The target is the mRNA interferase RelE/StbE from Halolactibacillus.

Target sequence: MYDITFTRHSEKYFKKLKEKPLKKMYKLTLEKIQFNPYSGQQKRGDLSKVYSFDMRYQGVNYEIAYLIIEHPQSKIVVILAGTRENFYEQLKRLI

Starting nanobody, numbered sequentially rather than by an antibody scheme: QVQLVESGGGLVQAGGSLRLSCAVSGRTIDDLYMGWFRQAPGKEREFVAGILPLLDLTYVADSAKGRFTISRDNAKNSVYLQMDSLKPEDTALYYCAAKDISNTGALSVLSGYAYWGQGTQVTVSS

A model of the two together, with the target as the first chain:
Amino acid sequence: MYDITFTRHSEKYFKKLKEKPLKKMYKLTLEKIQFNPYSGQQKRGDLSKVYSFDMRYQGVNYEIAYLIIEHPQSKIVVILAGTRENFYEQLKRLI
Amino acid sequence: QVQLVESGGGLVQAGGSLRLSCAVSGRTIDDLYMGWFRQAPGKEREFVAGILPLLDLTYVADSAKGRFTISRDNAKNSVYLQMDSLKPEDTALYYCAAKDISNTGALSVLSGYAYWGQGTQVTVSS
């Protein structure tokens, strides 16, 4: 199981969530990522260092973007989460 | 000033259960990463379980996975470690620990704990 960390941007996003079922979906997905971070989708092109995990909630697509760091200690850095609208553009600004 | 007081340790037979409690004063647990660590005689202190204020996300060490559950109660400002299916190798001094979430750019569940309790002894007889 990997250690998990959050950037300030992703931390702020999760702290402001209020809807309990959405929070539960994110929690379960983060647990999957902690167990096997390589089960996510590797992004392409200039974002190829980034992995993501897609989710669907109430007809809306959500995404978690993260980095996998193996050395010196295996960990995950969660960099962005949210709906897919403008997700790629937001991700490029954070990387 | 953050203070952590552990309780609930004791002597138990293998296969038994114990629930450890950590009462926190001086700060709300909503602002803290909370963790349990243990140290057996002659061994280094090791991480057991942690709970984050973000999503109440938990992390349990592989040695305790499936047997130990960490939880929190905001009304009592307390964190708990439910230990089931106890084994003699779980015998150790168990510490509650905490760290601030406000002072880092990256938050780790495994390290960087700044506040520590005095520990509560758990002894599992075979």

Every structure and binding effect described here is predicted by computer, not measured.

Will L57S and Y59F let the binder engage the target more strongly? No, the prediction is far less strongly. In the baseline, for now the starting design, L57 in the CDR2 loop rests against target I4 and L30, and Y59 against target M1. The mutant cannot be placed reliably. Serine gives up nonpolar surface and phenylalanine lacks tyrosine's hydroxyl, so either could contribute.

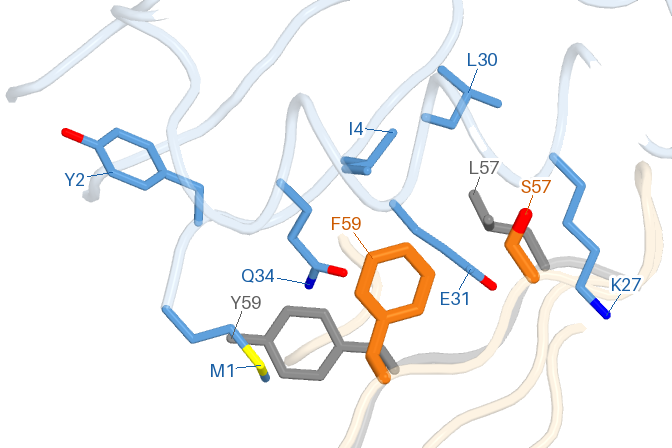
Y59F and L57S, with old side chains gray, new ones orange, and target residues including M1, I4 and L30 blue. Only one of the repeated predictions is pictured each time, with dashes for its possible hydrogen bonds; the discussion ignores those that don't recur across predictions.

Is this binder improved by V109P and L110K? It appears not; predicted binding worsens. In CDR3, V109 makes a backbone hydrogen bond to target D3, and L110 leans on the same aspartate. The new contacts are uncertain, but proline restricts the backbone and has no amide hydrogen to donate, which could disturb this arrangement.

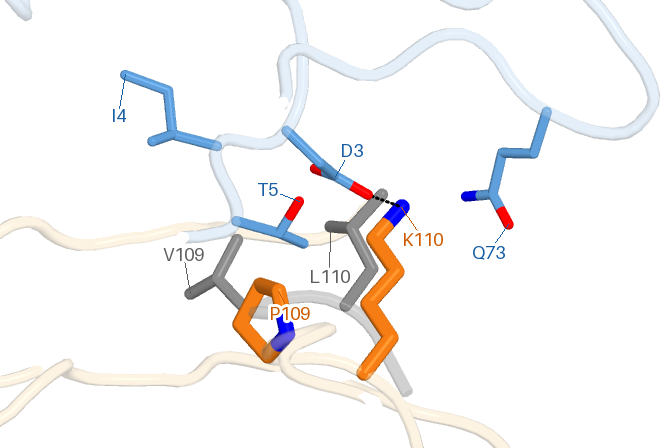
L110K and V109P near target D3, I4, T5 and Q73.

In what direction, if any, would L57I move binding to the target? Downward, by prediction. Leucine meets target I4 and L30, while the mutant has no dependable pose. Isoleucine is just as large and greasy but branches nearer the backbone, which suggests that shape matters here.

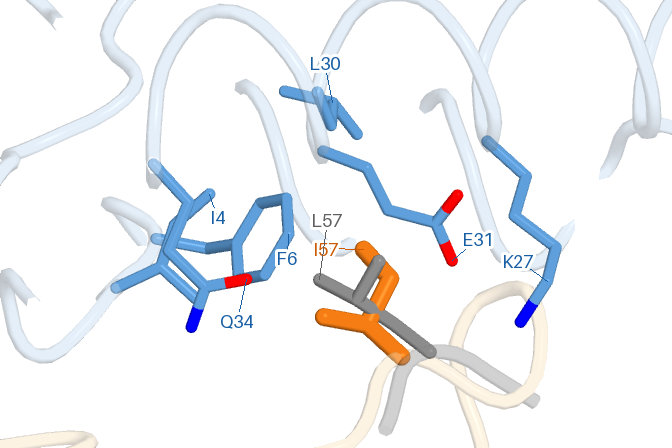
L57I beside target I4, F6, K27 and L30.

Will L57I together with A106L strengthen engagement? No, binding is expected to weaken. The binder's A106 only grazes target T5 and F6, and where a bulkier leucine would sit is unresolved. L57I is already unfavorable alone, and A106L does not rescue it.

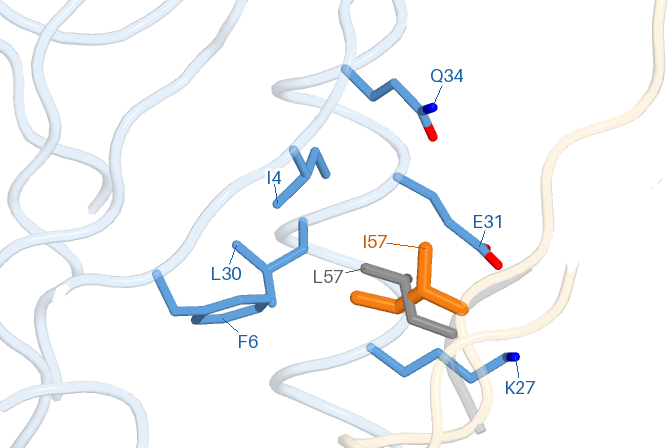
L57I in the double mutant, with target I4, F6 and L30.

Do L55E and S108W improve the binder? It appears not; computed binding worsens sharply. L55 in CDR2 nestles among target F14, K23, Y26 and K27, while S108 in CDR3 hydrogen-bonds to target D3. No trustworthy pose emerges afterward. Burying a charge against aromatic rings may be costly even with lysines nearby, and tryptophan removes serine's hydroxyl while adding bulk.

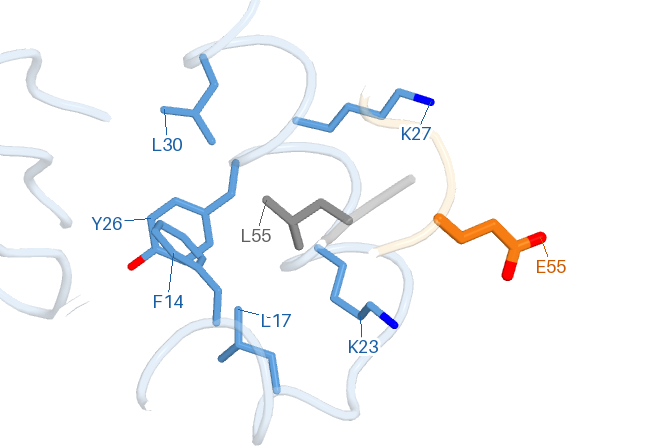
L55E laid onto the baseline pose, among target F14, K23, Y26 and K27.

Which way, if any, would L55M, L57S and T58Q move binding? Steeply downward, in the prediction. These CDR2 mutations replace both leucines that lie along the target's helix from K23 to L30, plus a threonine that brushes target Q34. The mutant's placement is uncertain. L57S has now appeared in two large losses, though never alone.

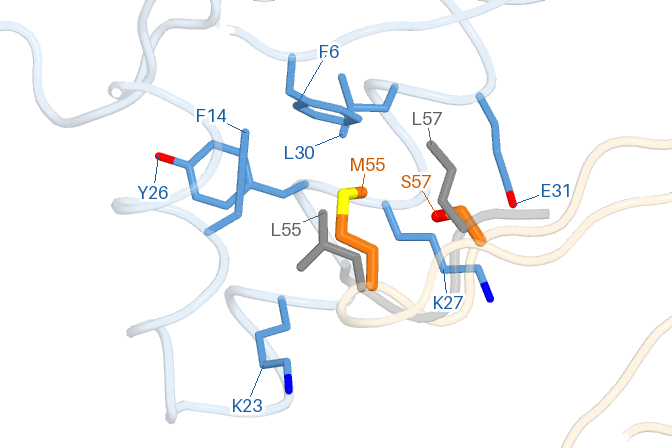
L55M and L57S laid onto the baseline pose, with target F14, Y26, K27 and L30.

Will S108R let the binder hold the target more strongly? No, about as strongly, as modelled. Serine's hydrogen bond to target D3 gives way to a backbone hydrogen bond and packing against that residue, which the binder's A106 now also meets. Arginine beside aspartate sounds attractive, but no salt bridge appears, and the baseline keeps serine.

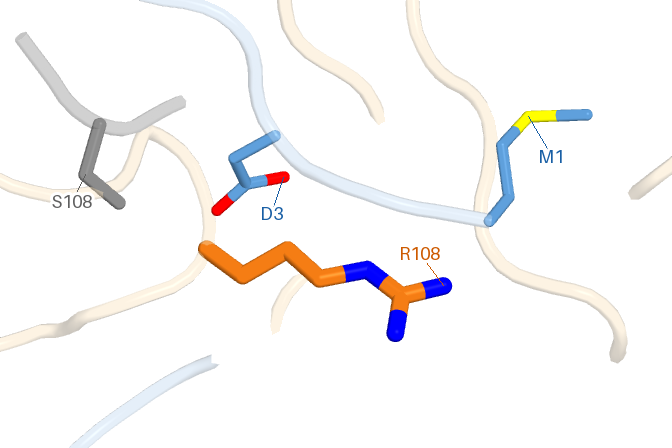
S108R near target M1 and D3, with the old binder laid onto the new pose.

Is the binder improved by L54Q, I101L and G105S? It appears not; predicted binding is much worse. L54 in CDR2 fits against target F6, E11 and K15. In CDR3, I101 skims target E11 and K15, and G105 skims target F6 through R8. The new contacts cannot be read, though polar glutamine may be a poor partner for the F6 ring.

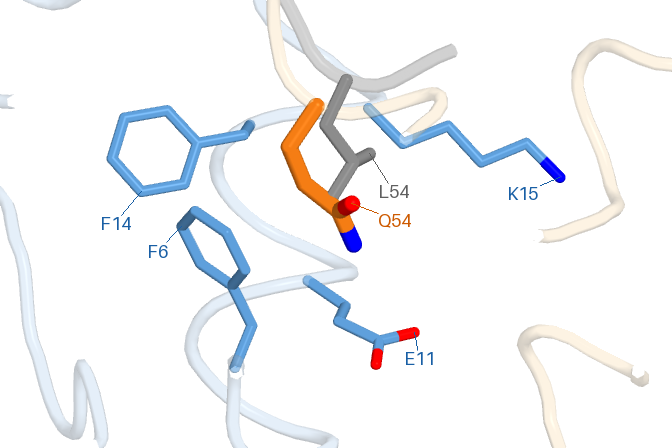
L54Q with target F6, E11, F14 and K15.

In what direction, if any, would Y33L and T58H shift binding? Far downward, by computation. Y33 in CDR1 has only a glancing contact with target F6, as T58 has with target Q34, and the mutant finds no convincing placement. Such light contacts do not explain so large a loss.

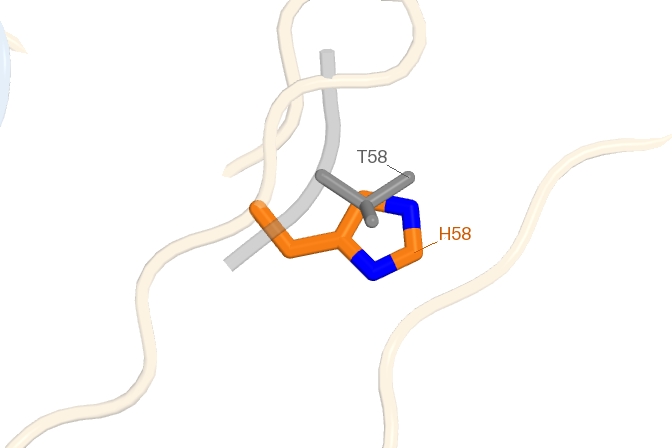
T58H, with no target residue close enough to draw.

Will L57A make the binder engage more strongly? No, it is expected to engage far less strongly. The mutant's pose is unreliable, but alanine's lone methyl group probably cannot span target I4 and L30 as leucine does. Being nonpolar seems insufficient here without enough reach.

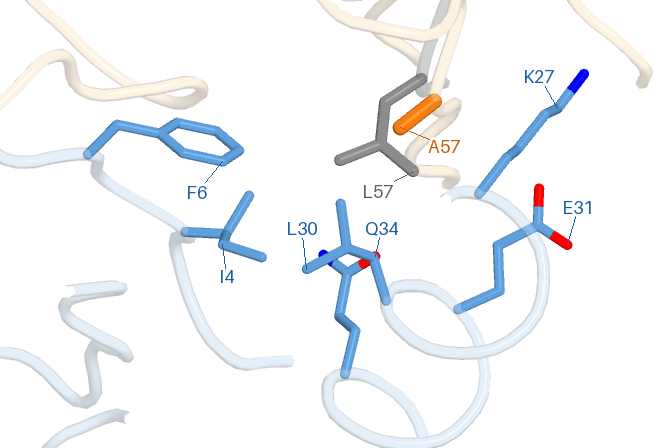
L57A near target I4, F6 and L30.

Is the binder improved by L57F? It appears not; predicted binding hardly changes. Phenylalanine keeps the contacts with target I4 and L30 and extends to E31 and Q34, while the binder's Y59 also reaches Q34. The position seems to accept a large hydrophobic side chain that does not branch next to the backbone. The added contacts bring no clear gain, so leucine stays.

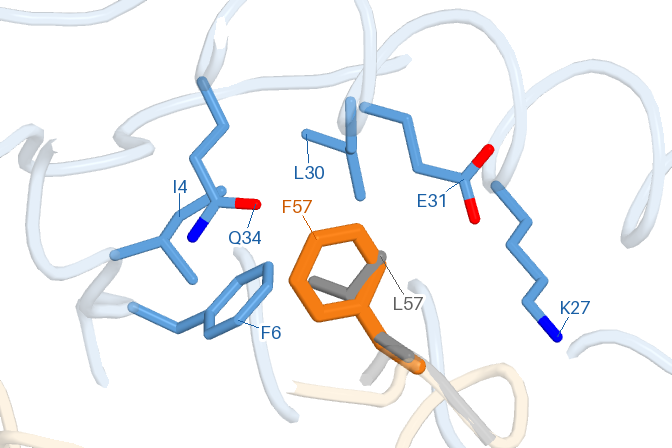
L57F with target I4, L30, E31 and Q34.

Which way, if any, would T104R move binding? Upward, and by a large predicted margin. The CDR3 threonine only brushes target R8, and the arginine has no consistent target contact. The gains appear elsewhere: binder L57 meets target K27, T58 makes a backbone hydrogen bond to target Q34, and A106 forms a backbone-to-backbone hydrogen bond with target F6. Arginine may therefore act indirectly, by changing how the loops settle. This mutant becomes the baseline.

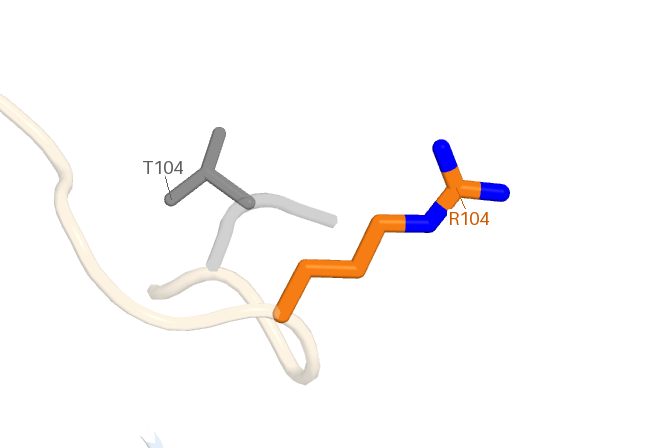
T104R, with no target residue near enough to be shown.

Will L52Y, L54R and S102K let this baseline engage the target more strongly? No, far less strongly, according to the prediction. L54 lies against target F6, E11, F14 and K15, while L52 lightly touches target I4 and F6, and S102 grazes target E11. The mutant has no settled pose. Positive charges might seem suited to E11, but arginine at 54 would also face aromatic rings, and tyrosine at 52 may crowd the site.

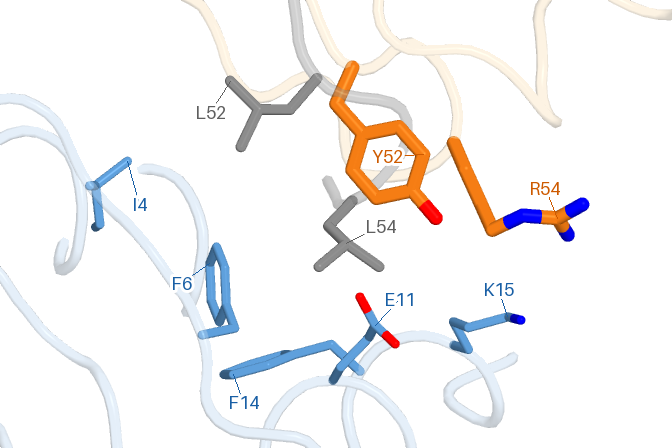
L54R and L52Y laid onto the baseline pose, with target I4, F6, E11, F14 and K15.

Do L54S, I101P and G105Y improve the binder? It appears not; modelled binding falls greatly. In the baseline, I101 joins L54 against target E11 and K15, and G105 skirts target F6 through R8 and E11. Where the replacements sit is unclear. Every polar substitute for L54 has accompanied a large loss, though always with other mutations; here, adding proline and removing glycine could also distort CDR3.

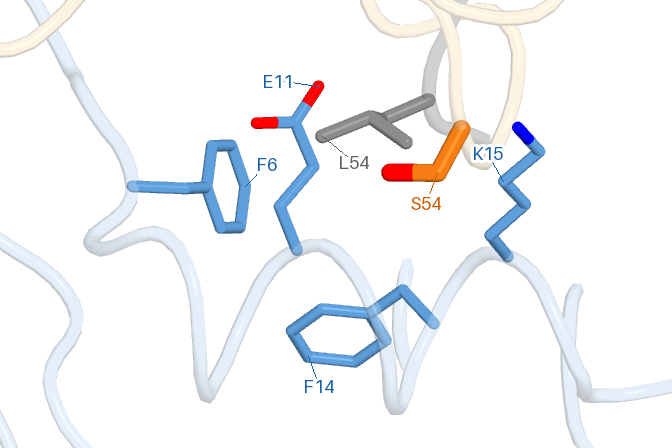
L54S beside target F6, E11, F14 and K15.

In what direction, if any, would L52M, P53T and I101A move binding? Upward, as computed, and all three enter the baseline. Flexible M52 settles onto target I4 and F6, which leucine only grazed. Position 53 has no steady target contact before or after, and A101 gives up isoleucine's packing on target E11 and K15, merely brushing E11. Binder R104 now lies against target R8 and forms a salt bridge with E11, perhaps using the vacated room. Binder A106 gains contact with target D3 but loses its hydrogen bond to F6, while L57 leaves target I4 and L110 leaves target D3. No single mutation can be credited.

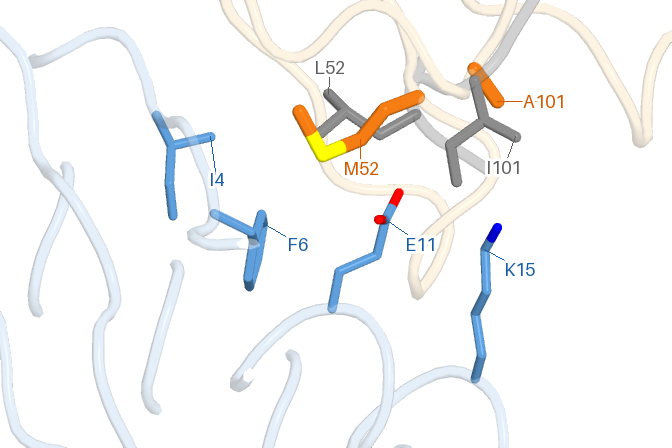
L52M and I101A with target I4, F6, E11 and K15.

Will G105S and L110E let the binder engage the target more strongly? Yes, more strongly by prediction, and both are kept. Position 105 only skims target T5 before and after, and neither residue at 110 holds a target contact, so direct contacts do not explain the gain. Serine may limit the loop's flexibility, and glutamate may suit a position facing water.

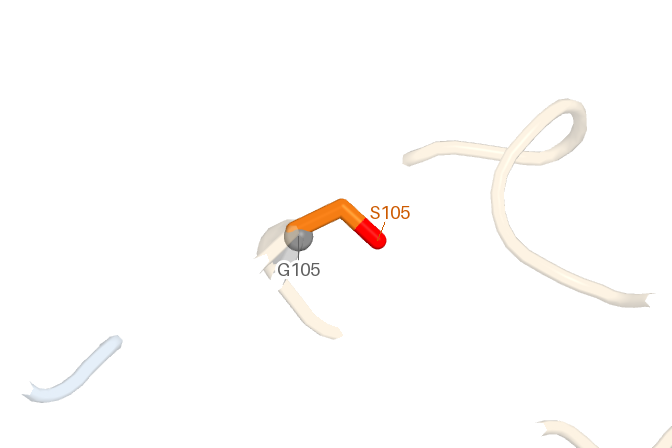
G105S, with no target residue within drawing distance.

The best design overall carries L52M, P53T, I101A, T104R, G105S and L110E. It is predicted to bind far better than the start, and its interface is modelled with confidence.

Final sequence: QVQLVESGGGLVQAGGSLRLSCAVSGRTIDDLYMGWFRQAPGKEREFVAGIMTLLDLTYVADSAKGRFTISRDNAKNSVYLQMDSLKPEDTALYYCAAKDASNRSALSVESGYAYWGQGTQVTVSS

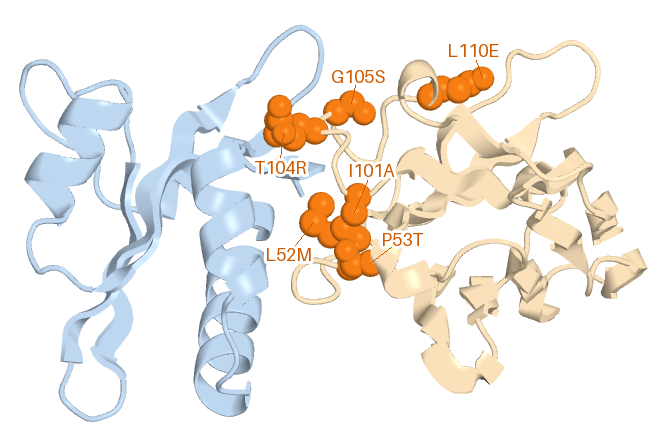
The whole final complex, with the target pale blue, the binder pale orange, and side chains that differ from the start as orange spheres.

The predictions favor a binder whose CDR2 presents a hydrophobic face to this target. M52 covers target I4 and F6; L54 meets target F6, E11, F14 and K15; and L55 sits among target F14, K23, Y26 and K27. Position 57, against target F6 and L30, does about equally well with leucine or phenylalanine in the starting background. Backbone hydrogen bonds tie L55 and D56 to target K27 and T58 to target Q34, while aromatic Y59 covers target M1 through D3.

From CDR3, the predictions favor a more polar grip. Arginine at 104 is the only mutation shown to help on its own; it finally makes a backbone hydrogen bond to target T5 and rests on T7 and R8, despite sharing R8's charge. Binder A106, L107 and S108 gather around target D3, the latter two through backbone hydrogen bonds, and S108 also bonds to target Q73. Alanine at 101, serine at 105 and glutamate at 110 are favored in the combinations tried.

The clearest things to avoid are small or beta-branched side chains at binder position 57. Polar or charged residues at 54 and 55, proline at 109, and the pairing of Y33L with T58H also look unfavorable, though that evidence comes only from mutants with several changes at once.